The target was an HPr domain-containing protein from Eubacteriales.

Target sequence: MSEMMIKFQNPEEVLDFVNKVAKYPFNMDMKRGRFVVDAKSILGIMNLGFNNPIELKIYDEDCEELKQEISKYAAA

Starting nanobody (VHH), numbered sequentially along the chain: EVQLVESGGGLVQPGRSLTLSCAASGFTLAGNSKGWYRQAPGKQRELVAAIVGSYTVYADSVKGRFTISRDNAKNSIYLQMNSLRPEDTALYYCAATRVGDRGDYWGQGTQVTVSS

Computed backbone of the complex, before any changes:
Amino acid sequence: MSEMMIKFQNPEEVLDFVNKVAKYPFNMDMKRGRFVVDAKSILGIMNLGFNNPIELKIYDEDCEELKQEISKYAAA
Amino acid sequence: EVQLVESGGGLVQPGRSLTLSCAASGFTLAGNSKGWYRQAPGKQRELVAAIVGSYTVYADSVKGRFTISRDNAKNSIYLQMNSLRPEDTALYYCAATRVGDRGDYWGQGTQVTVSS
Repeated sequence: MSEMMIKFQNPEEVLDFVNKVAKYPFNMDMKRGRFVVDAKSILGIMNLGFNNPIELKIYDEDCEELKQEISKYAAA
Repeated sequence: EVQLVESGGGLVQPGRSLTLSCAASGFTLAGNSKGWYRQAPGKQRELVAAIVGSYTVYADSVKGRFTISRDNAKNSIYLQMNSLRPEDTALYYCAATRVGDRGDYWGQGTQVTVSS
């Protein structure tokens, strides 16, 4: 499992993010507090809100290509 | 029990309009993310339009032609599709996700075919 902090400013960024992660076969969750959603669910991610750090959990160890593709959404 | 039921699909000529409806039962659409997806033969399912709080989002391919709206009193959402093109031919799904649930809820879909 790999983890990364993600942040979105608007719905268009969520659309771009999901288009990129949907290409990968492994499961991914996004978590904010006690709320967990499928990282491939546009509607689910939007329910977590915008301009907030969100934890991305990637359930595969071989995910460096994915991390590079989504690096522009990384939060500190 | 959550159910989403789409209606309003059909066969129409290019340039014409259709309105799709989706009625929800078993949960309240107000306050939750909801929208329309479509899947054409041989293609992956794609978002068409969504409502999330004060945000409305559209796929670039439908922007300016399609309008999503809601009627909270009827626990329903709608998709007004204007200036239809053959490329809009697809199975259209209503979808929603409840705050606190991990997964999405899906309808069975309604077919829209745009052909002369």

None of these binders was made or assayed, so all structures and outcomes are predictions.

## Step 1: G35A and R102G

Together, G35A and R102G were computed to be unfavorable. In CDR3, Arg102 had formed salt bridges with target Asp29 and Asp38, packed against Val37 and Asp38, and shared a backbone hydrogen bond with Asp38. Glycine kept none of this. In CDR1, Ala35 gained packing against target Leu43, but binder Tyr37 lost its own, and binder Ser33 lost some hydrogen bonding. Either replacement could have contributed, and the starting design remained the template.

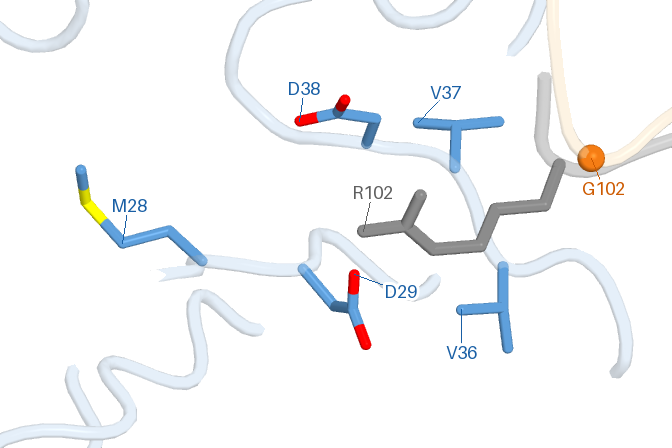
R102G beside target Asp29, Val37 and Asp38, with the old side chain in gray, the new in orange and target residues in blue. Dashes in these pictures mark polar contacts in a single prediction; the text counts only contacts that most of the models share.

## Step 2: G35N and D104E

With G35N and D104E, the modelled interaction became much weaker. Binder Gly35 had grazed target Leu43, while Asp104 in CDR3 had hydrogen-bonded to target Ser41. The variant could not be placed reliably on the target, so its contacts offered no explanation. Both replacements were discarded.

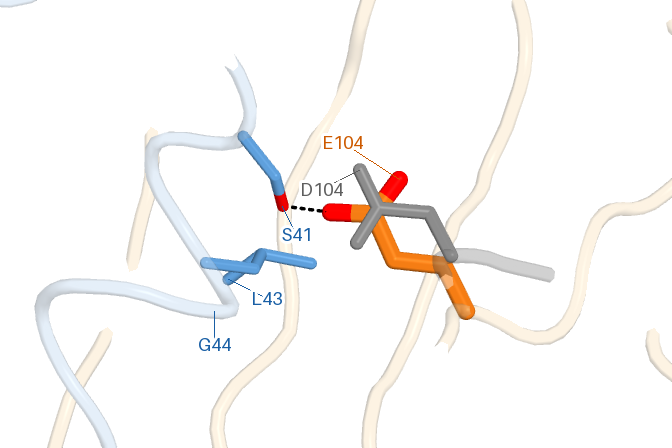
D104E near target Ser41, Leu43 and Gly44.

## Step 3: R102K

R102K left the modelled interaction about the same and was not adopted. Lysine preserved the salt bridge to target Asp29 and the packing against Val37, but gave up the contacts with Asp38. This suggested that a long side chain reaching Asp29 and Val37 supplied much of what the position offered.

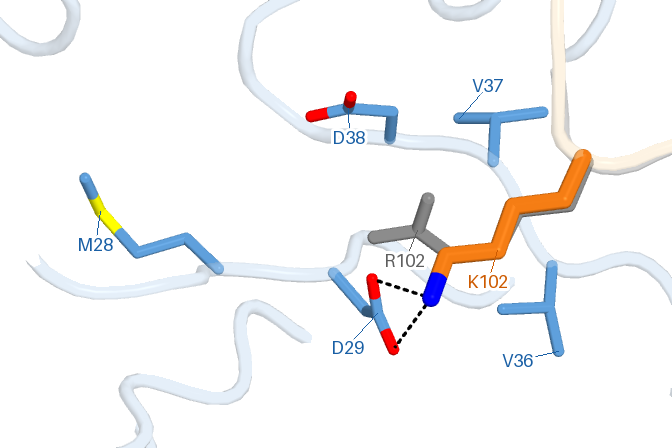
R102K with target Asp29, Val37 and Asp38.

## Step 4: N32S

N32S, in CDR1, was computed to be roughly neutral. Asparagine and serine alike only brushed target Asn47, so exchanging one small polar side chain for another altered little. The template was unchanged.

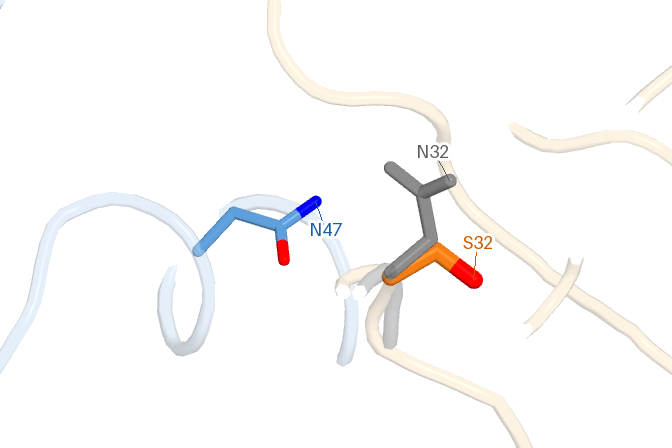
N32S next to target Asn47.

## Step 5: A95W and D101T

The CDR3 pair A95W and D101T was computed to be strongly unfavorable and was dropped. Ala95 had made marginal contact with target Leu43, and Asp101 with target Val36 and Val37. Tryptophan may have been too bulky for an alanine's place, but no dependable model of the complex emerged to support that inference.

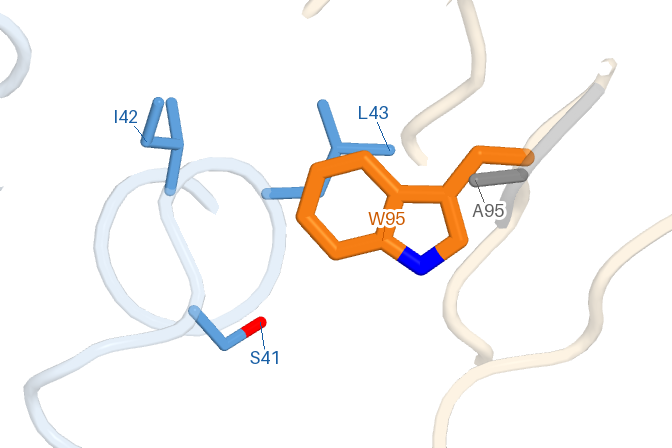
A95W beside target Ser41, Ile42 and Leu43.

## Step 6: S33G and T97H

S33G and T97H made the modelled interaction much stronger, and this design became the template. In CDR3, Thr97 had packed against target Leu43 and Gly44. The larger histidine kept those contacts and the backbone hydrogen bond to target Asn47, while extending its packing to Val37 and Asn47.

In CDR1, Gly33 retained only its backbone bond to target Asn47, losing serine's other hydrogen bonds and its packing on Leu43. Binder Val57 also gained contact with target Met46. The histidine ring's broader coverage was a plausible source of the gain, although neither replacement was tried alone.

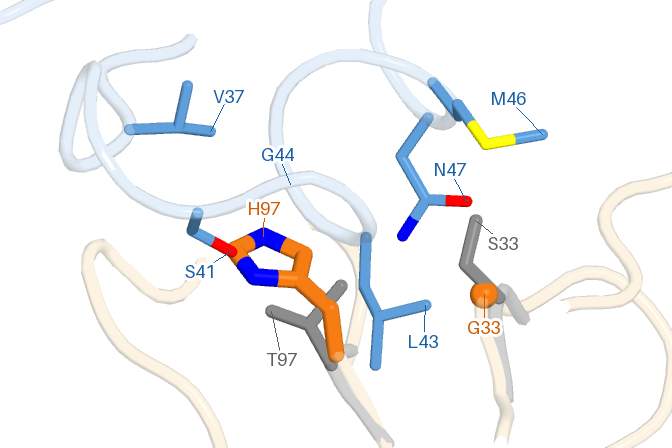
T97H and S33G with target Val37, Leu43, Gly44 and Asn47.

## Step 7: G33A

G33A was computed to be favorable and was carried forward. The added methyl group restored packing against target Leu43, and the backbone bond to Asn47 persisted. Elsewhere, binder Asn32 gained a hydrogen bond to target Asn47, while binder Ala50 and Val57 gained packing against target Met46 and Glu12, respectively. A small nonpolar group seemed to suit the space beside the leucine.

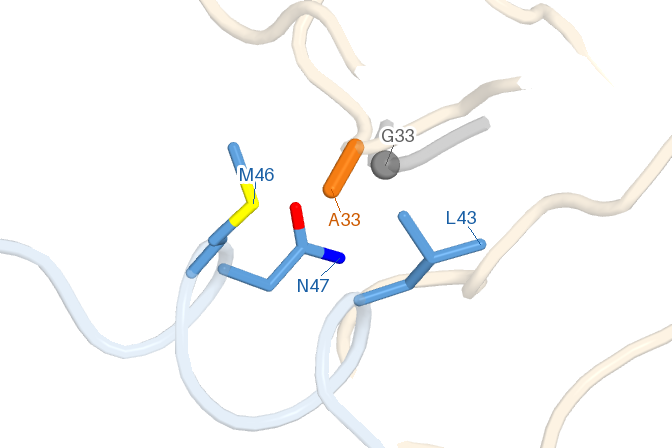
G33A near target Leu43, Met46 and Asn47.

## Step 8: Y55E and D104Y

Combining Y55E with D104Y weakened the modelled interaction, so the template stood. In CDR2, Glu55 still lay against target Pro11 and Phe50. Tyr104 kept the hydrogen bond to target Ser41, packed against Ser41 and Leu43, and bonded to the backbone of Ile42 and Leu43.

Despite these and other gains, binder Asn32 lost its bond to target Asn47, His97 its packing on target Val37, and Arg102 a bond it had acquired to the backbone of target Met28. Placing a charge against nonpolar residues may also have been costly, but the contacts did not settle the cause.

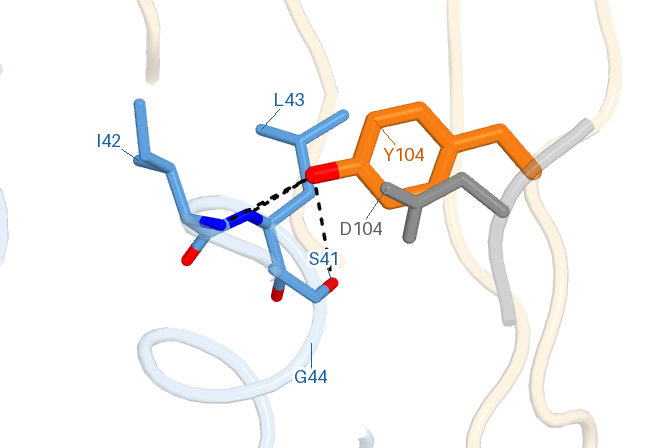
D104Y alongside target Ser41, Ile42 and Leu43.

## Step 9: R102V and D104L

R102V with D104L was computed to be highly unfavorable, and neither was kept. Val102 merely skimmed target Val36, forfeiting arginine's salt bridges, hydrogen bonds and packing. Leu104 traded the hydrogen bond to target Ser41 for packing on Leu43, and binder Leu47 lost contact with target Leu15. The new nonpolar contact apparently could not offset what CDR3 had given up.

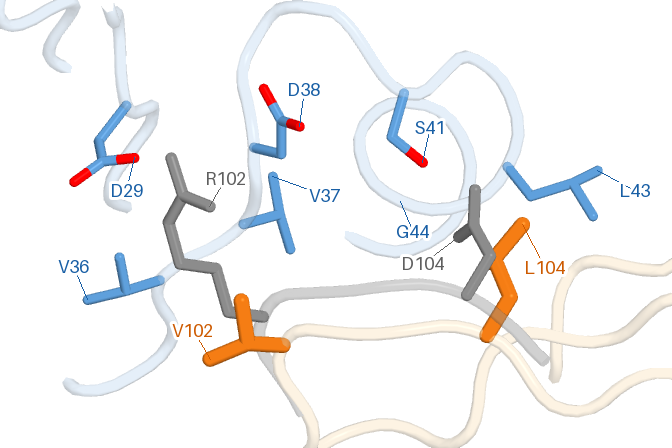
R102V and D104L with target Asp29, Val36, Asp38, Ser41 and Leu43.

## Step 10: Y55V and Y58W

The CDR2 replacements Y55V and Y58W had little computed effect and were not retained. Valine rested against target Pro11 and Phe50 as tyrosine had, and position 58 stayed at the fringe of target Leu15. Around target Asn47, binder Val99 gained packing while binder Asn32 lost its hydrogen bond. An aromatic ring at 55 thus appeared dispensable.

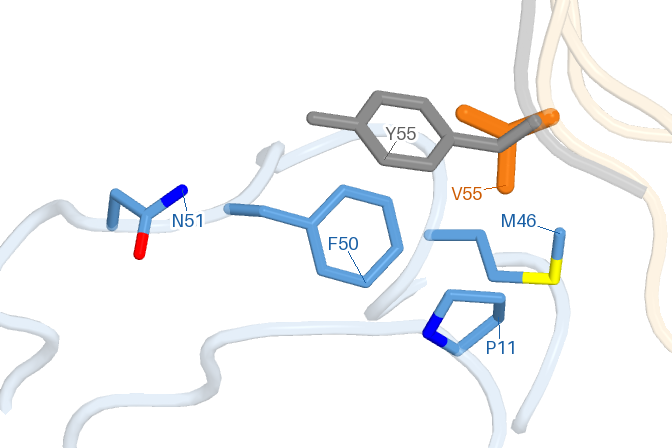
Y55V beside target Pro11 and Phe50.

## Step 11: Y55F

After Y55F, the modelled interaction was essentially unchanged, and the template kept its tyrosine. Phenylalanine lacks only the hydroxyl group, and it covered the same target residues, Pro11 and Phe50. The position therefore seemed to contribute mainly nonpolar surface.

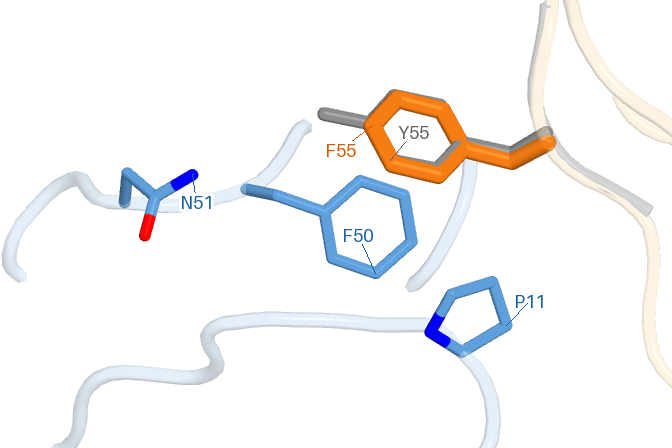
Y55F with target Pro11, Phe50 and Asn51.

## Step 12: N32Y and A96M

N32Y and A96M were jointly computed to be unfavorable and were set aside. Tyr32 lost asparagine's hydrogen bond to target Asn47 and found no lasting contact in return. Met96 in CDR3, like alanine, hardly reached target Leu43. Neighboring His97 gained a bond to target Asn47 but lost its packing on Val37, so the added bulk may have disturbed the loops.

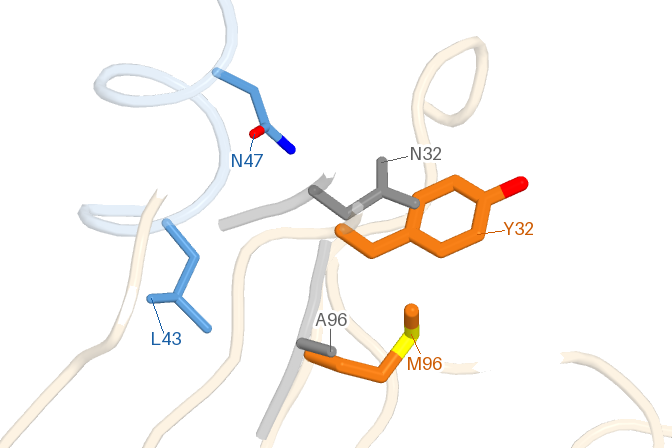
N32Y and A96M near target Leu43 and Asn47.

## Step 13: R98Y and R102N

R98Y and R102N left the modelled interaction far weaker and were rejected. Position 98 only grazed target Asn47 before and after. Asn102 bonded to the backbone of target Val36 but lost arginine's contacts with Met28, Asp29, Val37 and Asp38, perhaps because it was too short. The links from binder Asn32 to target Asn47 and from binder His97 to target Val37 also disappeared.

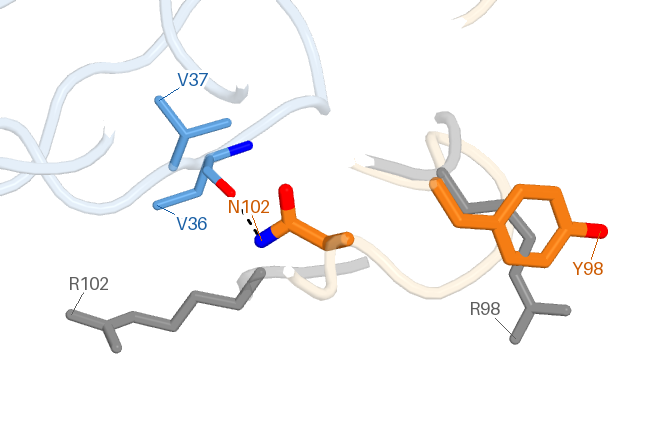
R102N and R98Y near target Val36 and Val37, with the old binder superimposed on the new pose.

## Step 14: A96V

On its own, A96V was computed to be unfavorable, so alanine stayed. Neither side chain made more than glancing contact with target Leu43, yet binder Asn32 lost its bond to target Asn47. The effect was probably indirect, with the larger residue shifting the binder's loops.

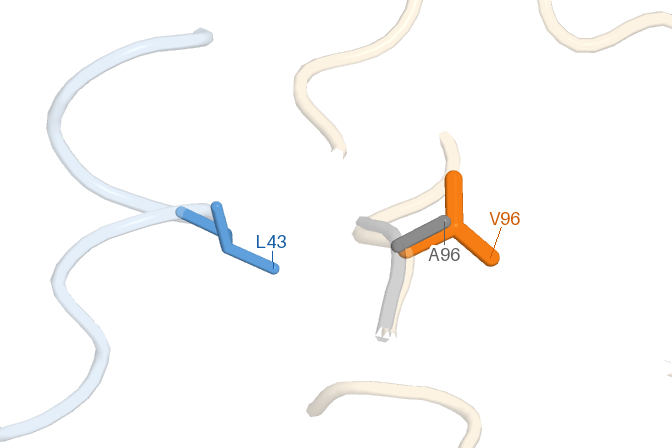
A96V next to target Leu43.

## Step 15: A30E and R102Y

With A30E and R102Y, the modelled interaction grew stronger, and both entered the template. Tyr102 gave up the salt bridges and the bond to target Met28, but hydrogen-bonded to Asp29, kept the backbone bond with Asp38, and packed across Asp29, Val36, Val37 and Asp38. The gain came despite binder Asn32 losing its bond to target Asn47 and binder Val57 leaving target Leu15.

A broad ring with a polar tip plausibly suited this mixture of valines and aspartates. Position 30 in CDR1 had no stable target contact in either form, although a contribution from Glu30 could not be excluded.

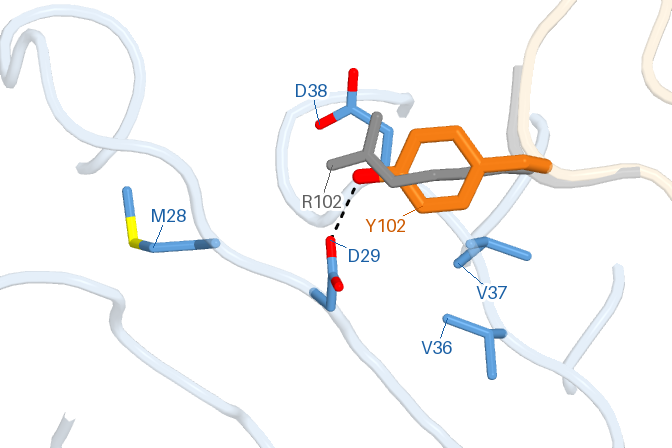
R102Y with target Asp29, Val36, Val37 and Asp38.

## Step 16: H97L and G100R

H97L together with G100R was computed to be unfavorable and was not carried forward. Leu97 held on to target Leu43 and the backbone bond to Asn47, but no longer packed against Val37, Gly44 or Asn47. Where Gly100 had brushed target Phe35, Arg100 brought a positive charge close to target Arg34. Binder Val57 regained target Leu15, but binder Tyr102 lost its backbone bond with target Asp38. Reduced packing and charge repulsion were both likely costs.

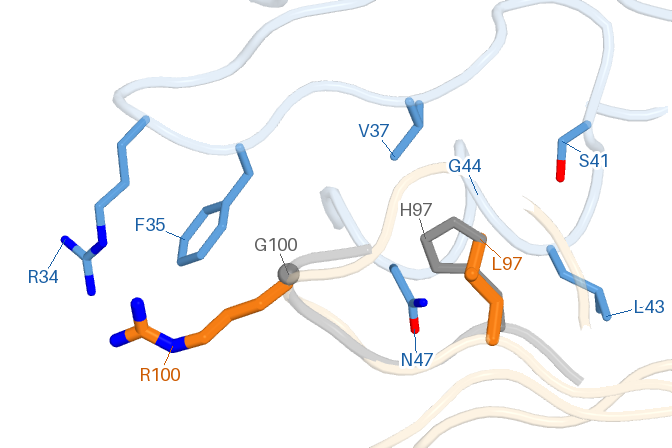
H97L and G100R among target Arg34, Phe35, Val37, Leu43 and Asn47.

## What the predictions favored

The best design came from step 15. It carried A30E, S33A, T97H and R102Y, and its modelled interaction was much stronger than that of the starting nanobody.

Final sequence: EVQLVESGGGLVQPGRSLTLSCAASGFTLEGNAKGWYRQAPGKQRELVAAIVGSYTVYADSVKGRFTISRDNAKNSIYLQMNSLRPEDTALYYCAAHRVGDYGDYWGQGTQVTVSS

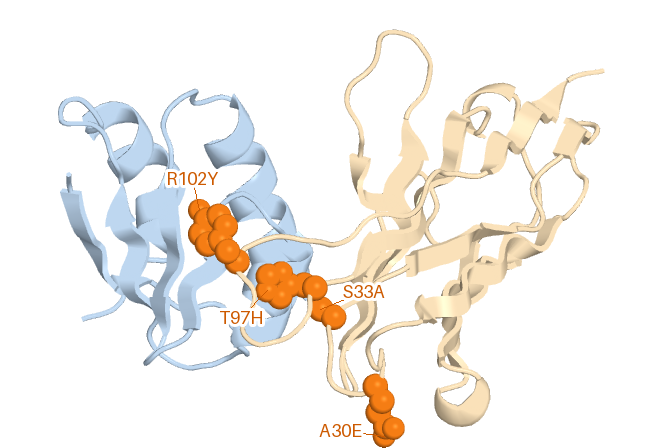
The final complex, with the target in pale blue, the binder in pale orange and side chains that differ from the start as orange spheres.

The predictions favored close packing around target Leu43, Gly44 and Asn47, supplied by a small alanine at binder position 33 and a histidine at 97, each with a backbone bond to Asn47. At 102 they favored a side chain long enough to lie against target Val37 and offer a polar group to Asp29. Arginine and lysine were comparable, and tyrosine featured in the best design, so positive charge appeared unnecessary.

Binder Asp104 provided a hydrogen bond to target Ser41, and no design replacing it improved. Packing from framework Tyr37 and Leu47, CDR2 Ala50, Val52 and Val57, and CDR3 Val99 completed the interface, along with position 55, where tyrosine, phenylalanine or valine could cover target Pro11 and Phe50.

The predictions disfavored extra bulk at binder position 96. They also went against designs with a short residue at 102, larger residues at 35 or 95, glutamate at 55, leucine at 97 or a positive charge near target Arg34, although these cautions all came from paired replacements and were less certain.